Interviewer: How does a binder grip a site that mixes an exposed strand edge, greasy loops and a helix bearing both charges? That is the problem posed by this aromatic-ring-hydroxylating dioxygenase subunit beta.

The target sequence is: MLDQKPDALTADIRAARIAEQVLAMEGRFLDLQDWDAWLDLYAPDCTYWVPIWMDEDTATTDPQSQMSLIYHTSRTGLEERVLRIRTRKSVTAMPLPRTVHMVSNILVVSQSDTEIEGTAAWNVQHYDPRVGKRTSNCGHYEFTLANTAGGWKIARKKVILLDDMLPAVIDFYGL

The starting minibinder, 67 residues long, is: RTKLEAKAEQVIDYFARLGFSLEEEALDLEEKTGALILVSDEEIWDVLIFQYSLGGFDLELQPRPNN

Co-folded model of the target and the binder:
Amino acid sequence: MLDQKPDALTADIRAARIAEQVLAMEGRFLDLQDWDAWLDLYAPDCTYWVPIWMDEDTATTDPQSQMSLIYHTSRTGLEERVLRIRTRKSVTAMPLPRTVHMVSNILVVSQSDTEIEGTAAWNVQHYDPRVGKRTSNCGHYEFTLANTAGGWKIARKKVILLDDMLPAVIDFYGL
Amino acid sequence: RTKLEAKAEQVIDYFARLGFSLEEEALDLEEKTGALILVSDEEIWDVLIFQYSLGGFDLELQPRPNN
């Protein structure tokens, strides 16, 4: 106990708190459908990837040559997806599903002054008011956060699904 | 061969491993969208493919009710 270096422990605690806050803010902005605030959490050159299970033990490892549910190599792709959601809502007057994101078991794997890498567990409850149906999705995140002039941003988010088959309709706001 | 066509082939191949066959394919190369109907003995799925800038893609998977 007396041999613990305060600087190393403080850095570990700070990194864990940063990751917790960024992931909590992301989930909250998605639940509020505040797409501009959600997009602002992402670095311009971010990666957003939802691989799919290829067999009982193996998920997609190459998003270019293998199937993924979602794959984007920049925030531009996420912005285009948000535009599509806004356009569909305007034209169809269809409500989006209600969600609540719960993120836990946040583990920092490595950290520096410029980056935090880690994993987390996620659980999202999803309610479709059109049909009155409640579903859930869960799994794990792998993430990289980057320290920018505008604060800590998501540089990479990989969403690993629990389900290995064809889940219900999945879009970024339910992950 | 376009990126959209390549992604459609990847989807078809994935579903084929799960026992599905392609019933219908409609690719719109100008709008960069695709719609596939995939069928098995027990299930029918609609799969929408959306192509985005810089190599981005989304899929929307929708099972049909009342098999």
């Amino acid at each position: 106990m007396l041999d613990q270096k305060p600087d190393a422990l403080t850095a570990d605690i700070r990194a864990a708190r940063i990751a917790e806050q960024v992931l909590a803010m992301e989930g909250r902005f998605l639940d509020l459908q505040d797409w501009d605030a959600w997009l602002d959490l992402y670095a311009p050159d971010c990666t957003y990837w939802v691989p799919i299970w290829m067999d009982e033990d193996t998920a997609t490892t190459d998003p270019q040559s293998q199937m993924s549910l979602i794959y984007h190599t920049s925030r531009t792709g996420l912005e285009e997806r948000v535009l599509r959601i806004r356009t569909r809502k305007s034209v169809t007057a269809m409500p989006l599903p209600r969600t609540v994101h719960m993120v836990s078991n946040i583990l920092v794997v490595s950290q520096s002054d410029t980056e935090i890498e880690g994993t987390a567990a996620w659980n999202v409850q999803h309610y479709d008011p059109r049909v009155g149906k409640r579903t859930s999705n869960c799994g794990h995140y792998e993430f990289t956060l980057a320290n920018t002039a505008g604060g800590w941003k998501i540089a990479r988010k990989k969403v690993i699904l629990l389900d290995d088959m064809l889940p219900a309709v999945i879009d970024f706001y339910g992950l | 061969r376009t990126k959209l066509e390549a992604k459609a082939e990847q989807v078809i191949d994935y579903f084929a491993r799960l026992g599905f066959s392609l019933e219908e394919e409609a690719l719109d190369l100008e709008e960069k969208t695709g719609a596939l109907i995939l069928v098995s003995d027990e299930e029918i799925w609609d799969v929408l493919i959306f192509q985005y800038s810089l190599g981005g893609f989304d899929l929307e998977l929708q099972p049909r009710p009342n098999n």

Designer: The binder pairs its fourth strand with the backbone of target L69 and Y71, lays its first helix against the loops around target M67, and meets the charged helix with its third and fourth strands. These structures and binding effects are computed, not measured, and may be mistaken. Residues belong to the binder unless we call them the target's.

Interviewer: Does Y14W cost us anything in binding to the target?

Designer: Yes, a large loss is predicted. Y14, in the first helix, nestles among target I52, M54 and M67 and hydrogen-bonds to the backbone of target W53. The mutant has no reliable docked position. Tryptophan is bulkier and lacks the hydroxyl, and either difference could matter. We keep tyrosine.

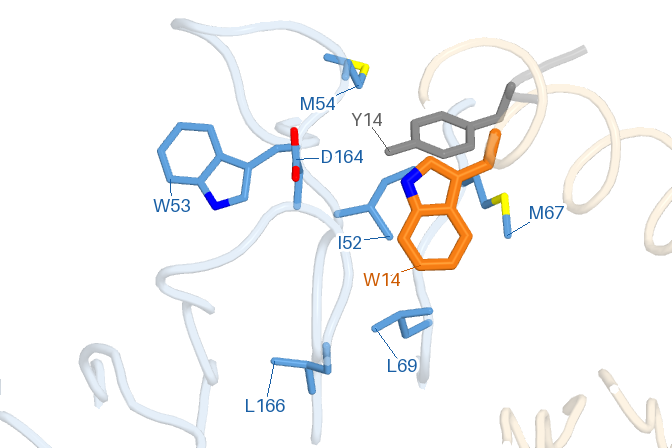
Y14W is shown with the old side chain gray, the new one orange, and target residues including I52, W53, M54 and M67 blue. The close-ups each come from a single predicted structure, whose polar contacts are dashed; the text goes by what most predictions agree on, which may be fewer bonds.

Interviewer: Assuming the L54E mutant were built, would it beat the starting design?

Designer: Most likely, yes. This loop residue keeps its backbone hydrogen bond to target T73, and glutamate adds one to target S74, which leucine's side chain cannot make. Q10 also gains a bond to the backbone of target S65. A polar residue seems to suit this hydroxyl-rich spot, and the mutant becomes the working design.

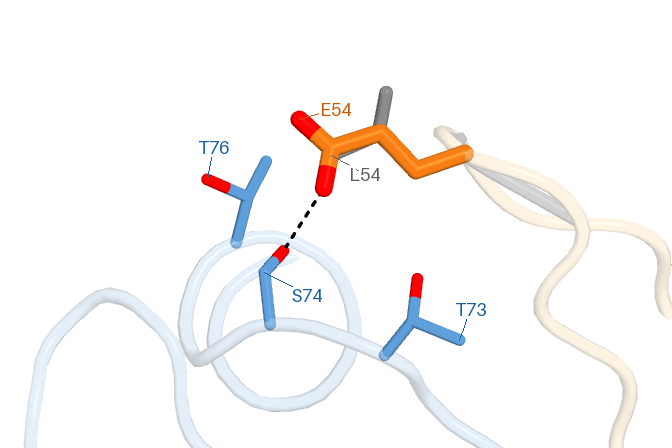
L54E is shown beside target T73, S74 and T76.

Interviewer: Does L18R make this binder stickier?

Designer: No, it is predicted to be about equally sticky. In the first helix, leucine only grazes target M165, whereas arginine hydrogen-bonds to the backbone of target W53 and M54. The cost of stripping water from arginine may cancel that benefit. L18 stays.

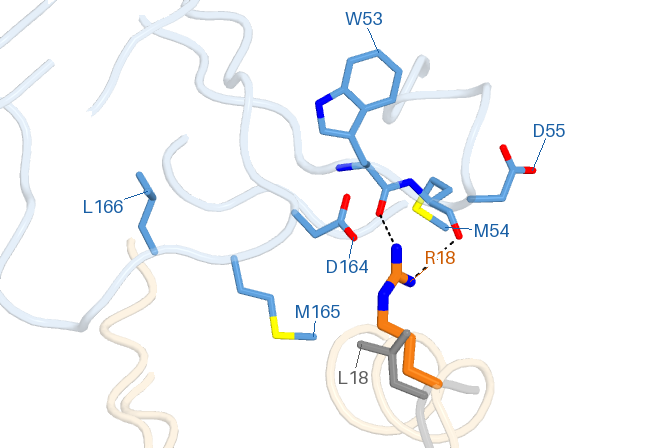
L18R is shown near target W53, M54 and M165.

Interviewer: Is there a binding cost to F20H+E54S+L59Y?

Designer: Yes, a heavy predicted cost, with no dependable bound arrangement. Beforehand, loop residue F20 has no lasting contact, E54 bonds to target S74, and L59, in the pairing strand, rests against target M67 and L69. Tyrosine might crowd that seam, but the substitutions cannot be separated. None is kept.

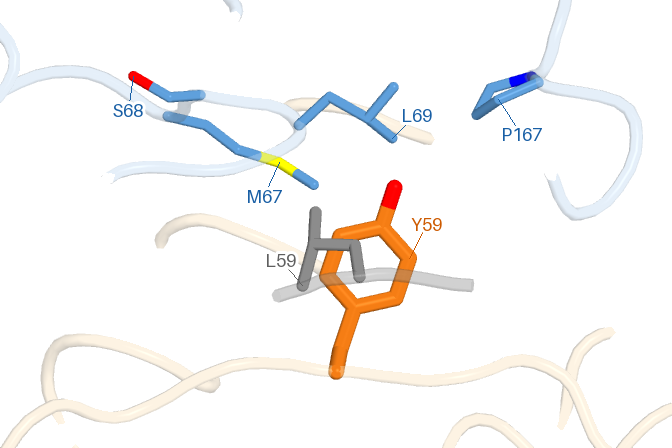
L59Y is shown with target M67, S68 and L69.

Interviewer: Would F15M+E60D+L61W, if built, outbind the working design?

Designer: Probably not; it is expected to fall far short, and its placement is uncertain. In the working design, helix residue F15 brushes target M67, while on the fourth strand E60 forms salt bridges with target R81, R84 and R88, and L61 leans on target L69. Aspartate may be too short or tryptophan too large. We drop the set.

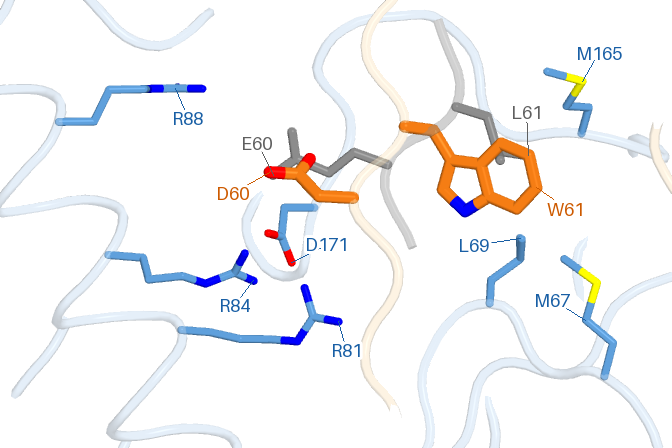
L61W and E60D are shown with target L69, R81, R84 and R88.

Interviewer: Does V11W+L59I make it stickier?

Designer: No, less sticky in the prediction, so neither stays. Helix position 11 extends its contact from target M67 to target I52 and L69, but Q10 and Y14 lose hydrogen bonds to the backbone of target Q64 and W53, respectively. I59 preserves strand pairing but leaves target M67. The extra bulk may displace the helix, though isoleucine could also contribute.

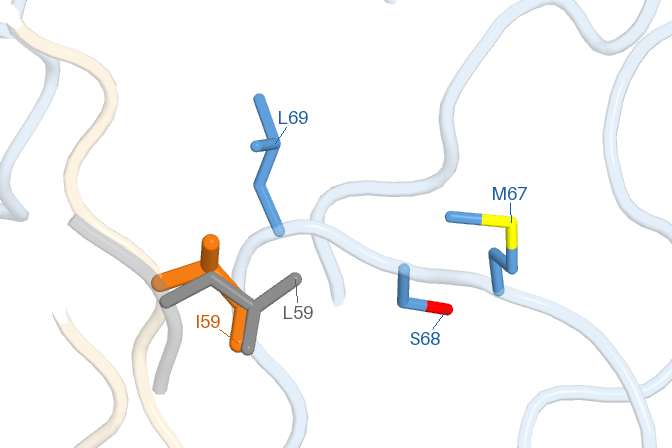
L59I is shown alongside target M67, S68 and L69.

Interviewer: Do we give up any binding with F57I?

Designer: Yes, predicted binding drops, so F57 stays. Both residues make the same strand-pairing backbone bond to target Y71, so the contacts don't explain the loss.

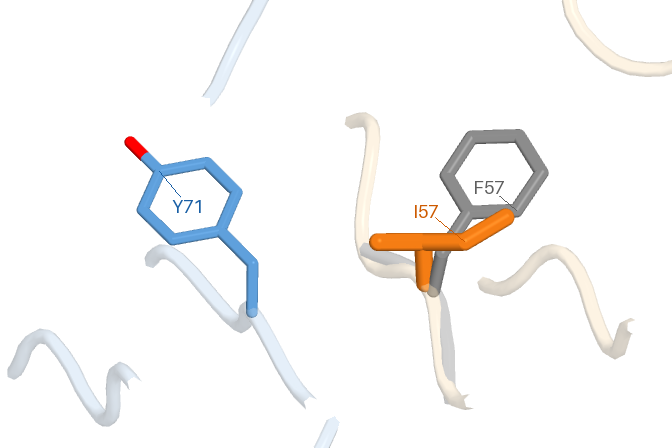
F57I is shown next to target Y71.

Interviewer: Suppose K3R+W45Y+D58E were built. Would it beat the working design?

Designer: Most likely, yes, and all three carry forward. On the fourth strand, D58 forms a salt bridge with target R81; the longer E58 reaches target R84 too, while giving up a hydrogen bond to target H72. On the third strand, W45 skims target L166 and P167, whereas Y45 settles against target M165. Helix position 3 has no lasting contact either way. Better charge pairing is plausible, but no substitution earns sole credit.

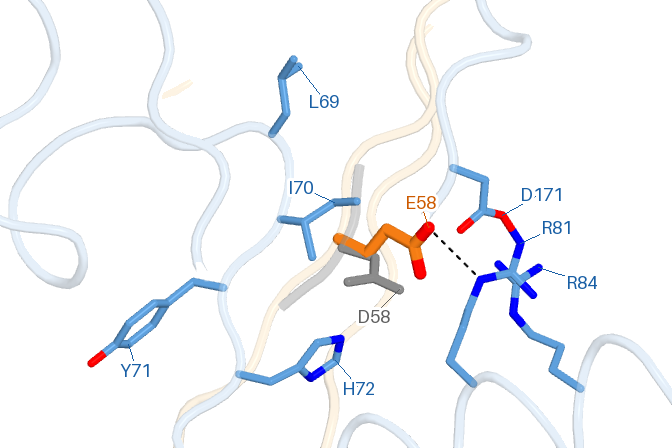
D58E is shown among target I70, H72, R81, R84 and D171.

Interviewer: Is the binder stickier with V11A+Q62H?

Designer: Yes, it is modelled as stickier, and both join the working design. The small A11 still touches target M67. On the fourth strand, glutamine's faint contact with target A168 gives way to histidine lying against target V169. F57 also gains contact with target S68 and Y71, suggesting a closer fit that either substitution could produce.

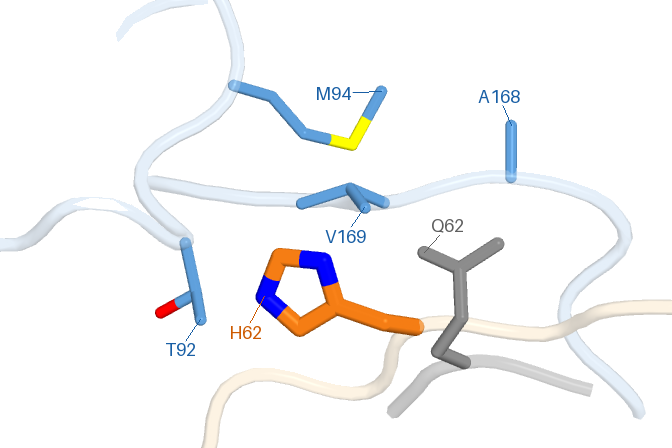
Q62H is shown with target A168 and V169.

Interviewer: Does Q10N+A26V cost us any binding?

Designer: Yes, a loss is predicted, and neither is kept. From the first helix, Q10 hydrogen-bonds to the backbone of target Q64 and S65 and contacts target Q66. The shorter asparagine hardly reaches them, and Y14 loses contact with target M54. Position 26, on the first strand, makes no steady contact, though valine could affect the fold.

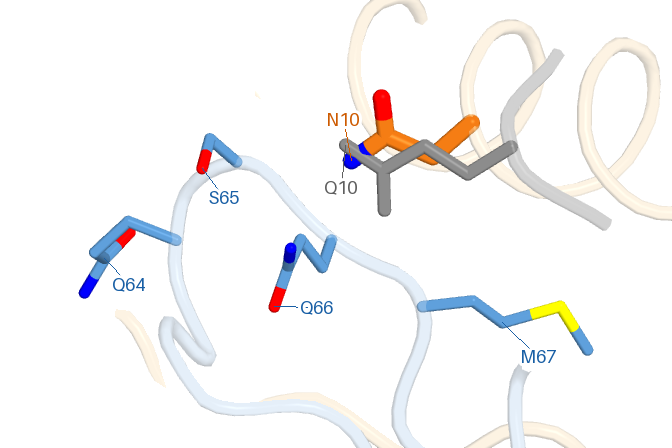
Q10N is shown beside target Q64, S65 and Q66.

Interviewer: If F20Y were made, would it outbind the working design?

Designer: Probably not; they are expected to be even. Either ring only skims target M165, so the hydroxyl appears to add little. Y45 loses a hydrogen bond to the backbone of target L166 without an evident penalty. F20 stays.

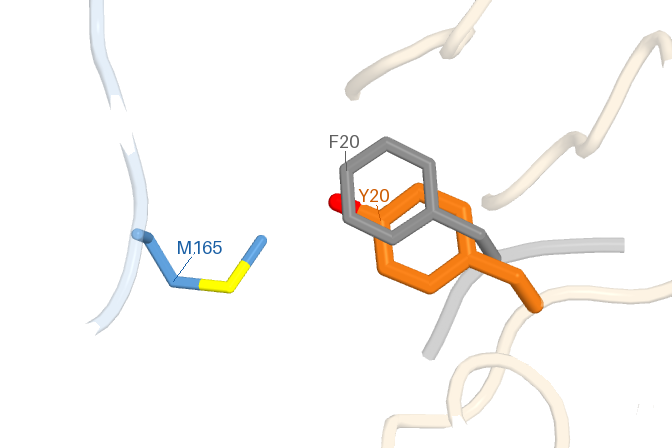
F20Y is shown near target M165.

Interviewer: Does E58R make the binder stickier?

Designer: No, it is predicted to be far less sticky. Glutamate pairs with target R81 and R84 despite the nearby negative charge of target D171. Arginine bridges to that aspartate instead, but puts positive charge beside target R81, while Y52 and E60 lose their bonds to target R84. Satisfying the arginines seems to matter more, so E58 stays.

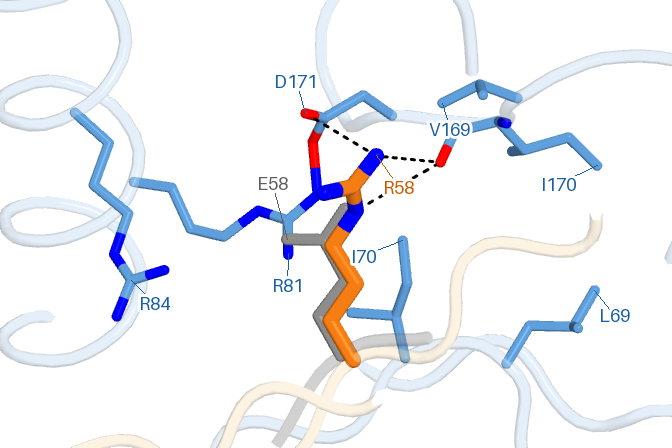
E58R is shown among target I70, R81, R84 and D171.

Interviewer: Does A11T+Y52D+G56D carry a binding cost?

Designer: Yes, a large one in the prediction, so we discard it. Third-strand Y52 lies across target H72, E80 and R81 and hydrogen-bonds to target R84. D52 instead bonds to target H72 and touches target G77. Fourth-strand D56 adds bonds to target T73 that glycine lacks, and T11 still meets target M67, but K7 and Q10 lose bonds to the target's loop backbone. The new polar contacts may not repay the lost ring and helix anchoring.

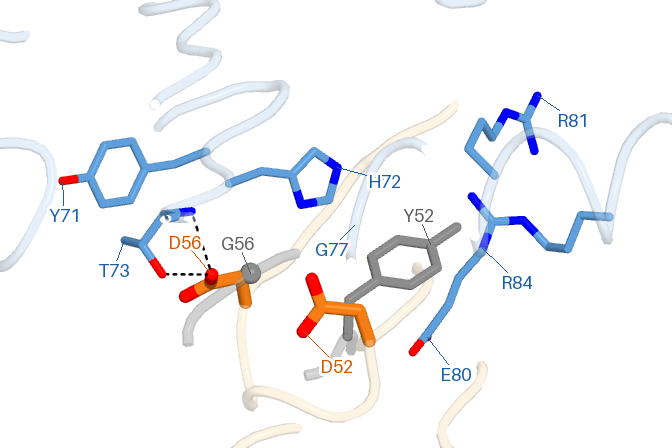
Y52D and G56D are shown with target H72, T73, G77, E80 and R81.

Interviewer: Would a Q10N+E30D+I37T mutant beat the working design?

Designer: Probably not; it is expected to fall short, and we leave it. N10 again loses glutamine's bonds to target Q64 and S65. Loop position 30 and second-strand position 37 have no steady target contact before or after. Shorter reach is a reasonable suspect, though it isn't isolated.

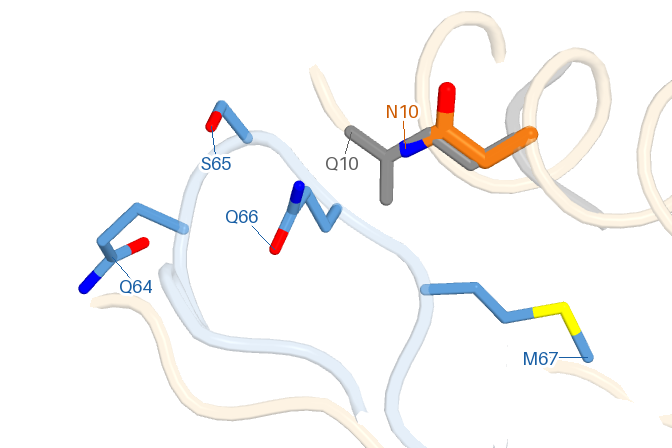
Q10N is shown near target S65, Q66 and M67.

Interviewer: And does Q10N+L18R+E30D make it stickier?

Designer: No, it is modelled as about equally sticky, so the working design stands. Here N10 holds the bond to target S65 and touches target M67. R18 retains leucine's contact with target M165 and adds a bond to the backbone of target W53, while D30 remains unengaged. Arginine may compensate, and asparagine's effect appears to depend on its company.

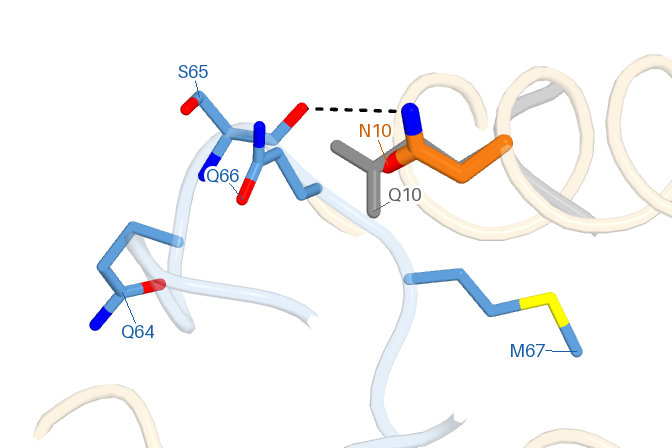
Q10N is shown with target Q64, S65, Q66 and M67.

Interviewer: Do we lose any binding with K7A+Y14L+R17M?

Designer: Yes, the predicted loss is large, with no trustworthy bound position, so none is kept. All sit in the first helix. R17 only brushes target M54, but K7 bonds to the backbone of target P63 and Q64, and Y14 to that of target W53 and D164. Alanine and leucine side chains cannot make such bonds, which plausibly unmoors the helix.

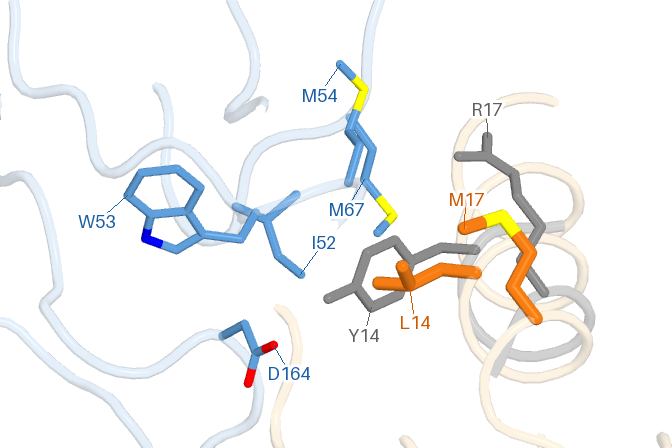
Y14L and R17M are shown with target I52, W53, M54, M67 and D164.

Interviewer: Which design comes out best overall?

Designer: The one carrying K3R+V11A+W45Y+L54E+D58E+Q62H. It is predicted to bind far better than the start, with a confidently modelled interface.

Its sequence is: RTRLEAKAEQAIDYFARLGFSLEEEALDLEEKTGALILVSDEEIYDVLIFQYSEGGFELELHPRPNN

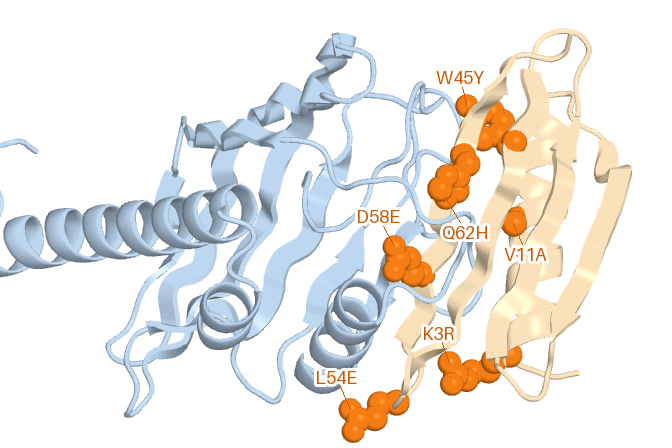
The whole final complex is shown with the target pale blue, the binder pale orange, and side chains that differ from the start as orange spheres.

Interviewer: What does this target want from a binder?

Designer: The predictions favor a strand that pairs with target L69 and Y71 through L59 and F57, with glutamates at 58 and 60 facing target R81 and R84. They favor tyrosine at 52 across the target's charged helix, and glutamate at 54 beside target S74. In the first helix, Y14 combines hydrophobic contact with hydrogen bonding, while the long, polar K7 and Q10 reach the target's loop backbone. A small residue at 11, tyrosine at 45 and histidine at 62 are favored too, though only as parts of combinations.

They argue against positive charge at 58, tryptophan at 14 and isoleucine at 57. More tentatively, because the substitutions come in groups, they discourage shortening 10, 14, 52 or 60, enlarging 11 or 61, and replacing L59. Added contacts alone don't ensure better predicted binding, especially when existing anchors are lost.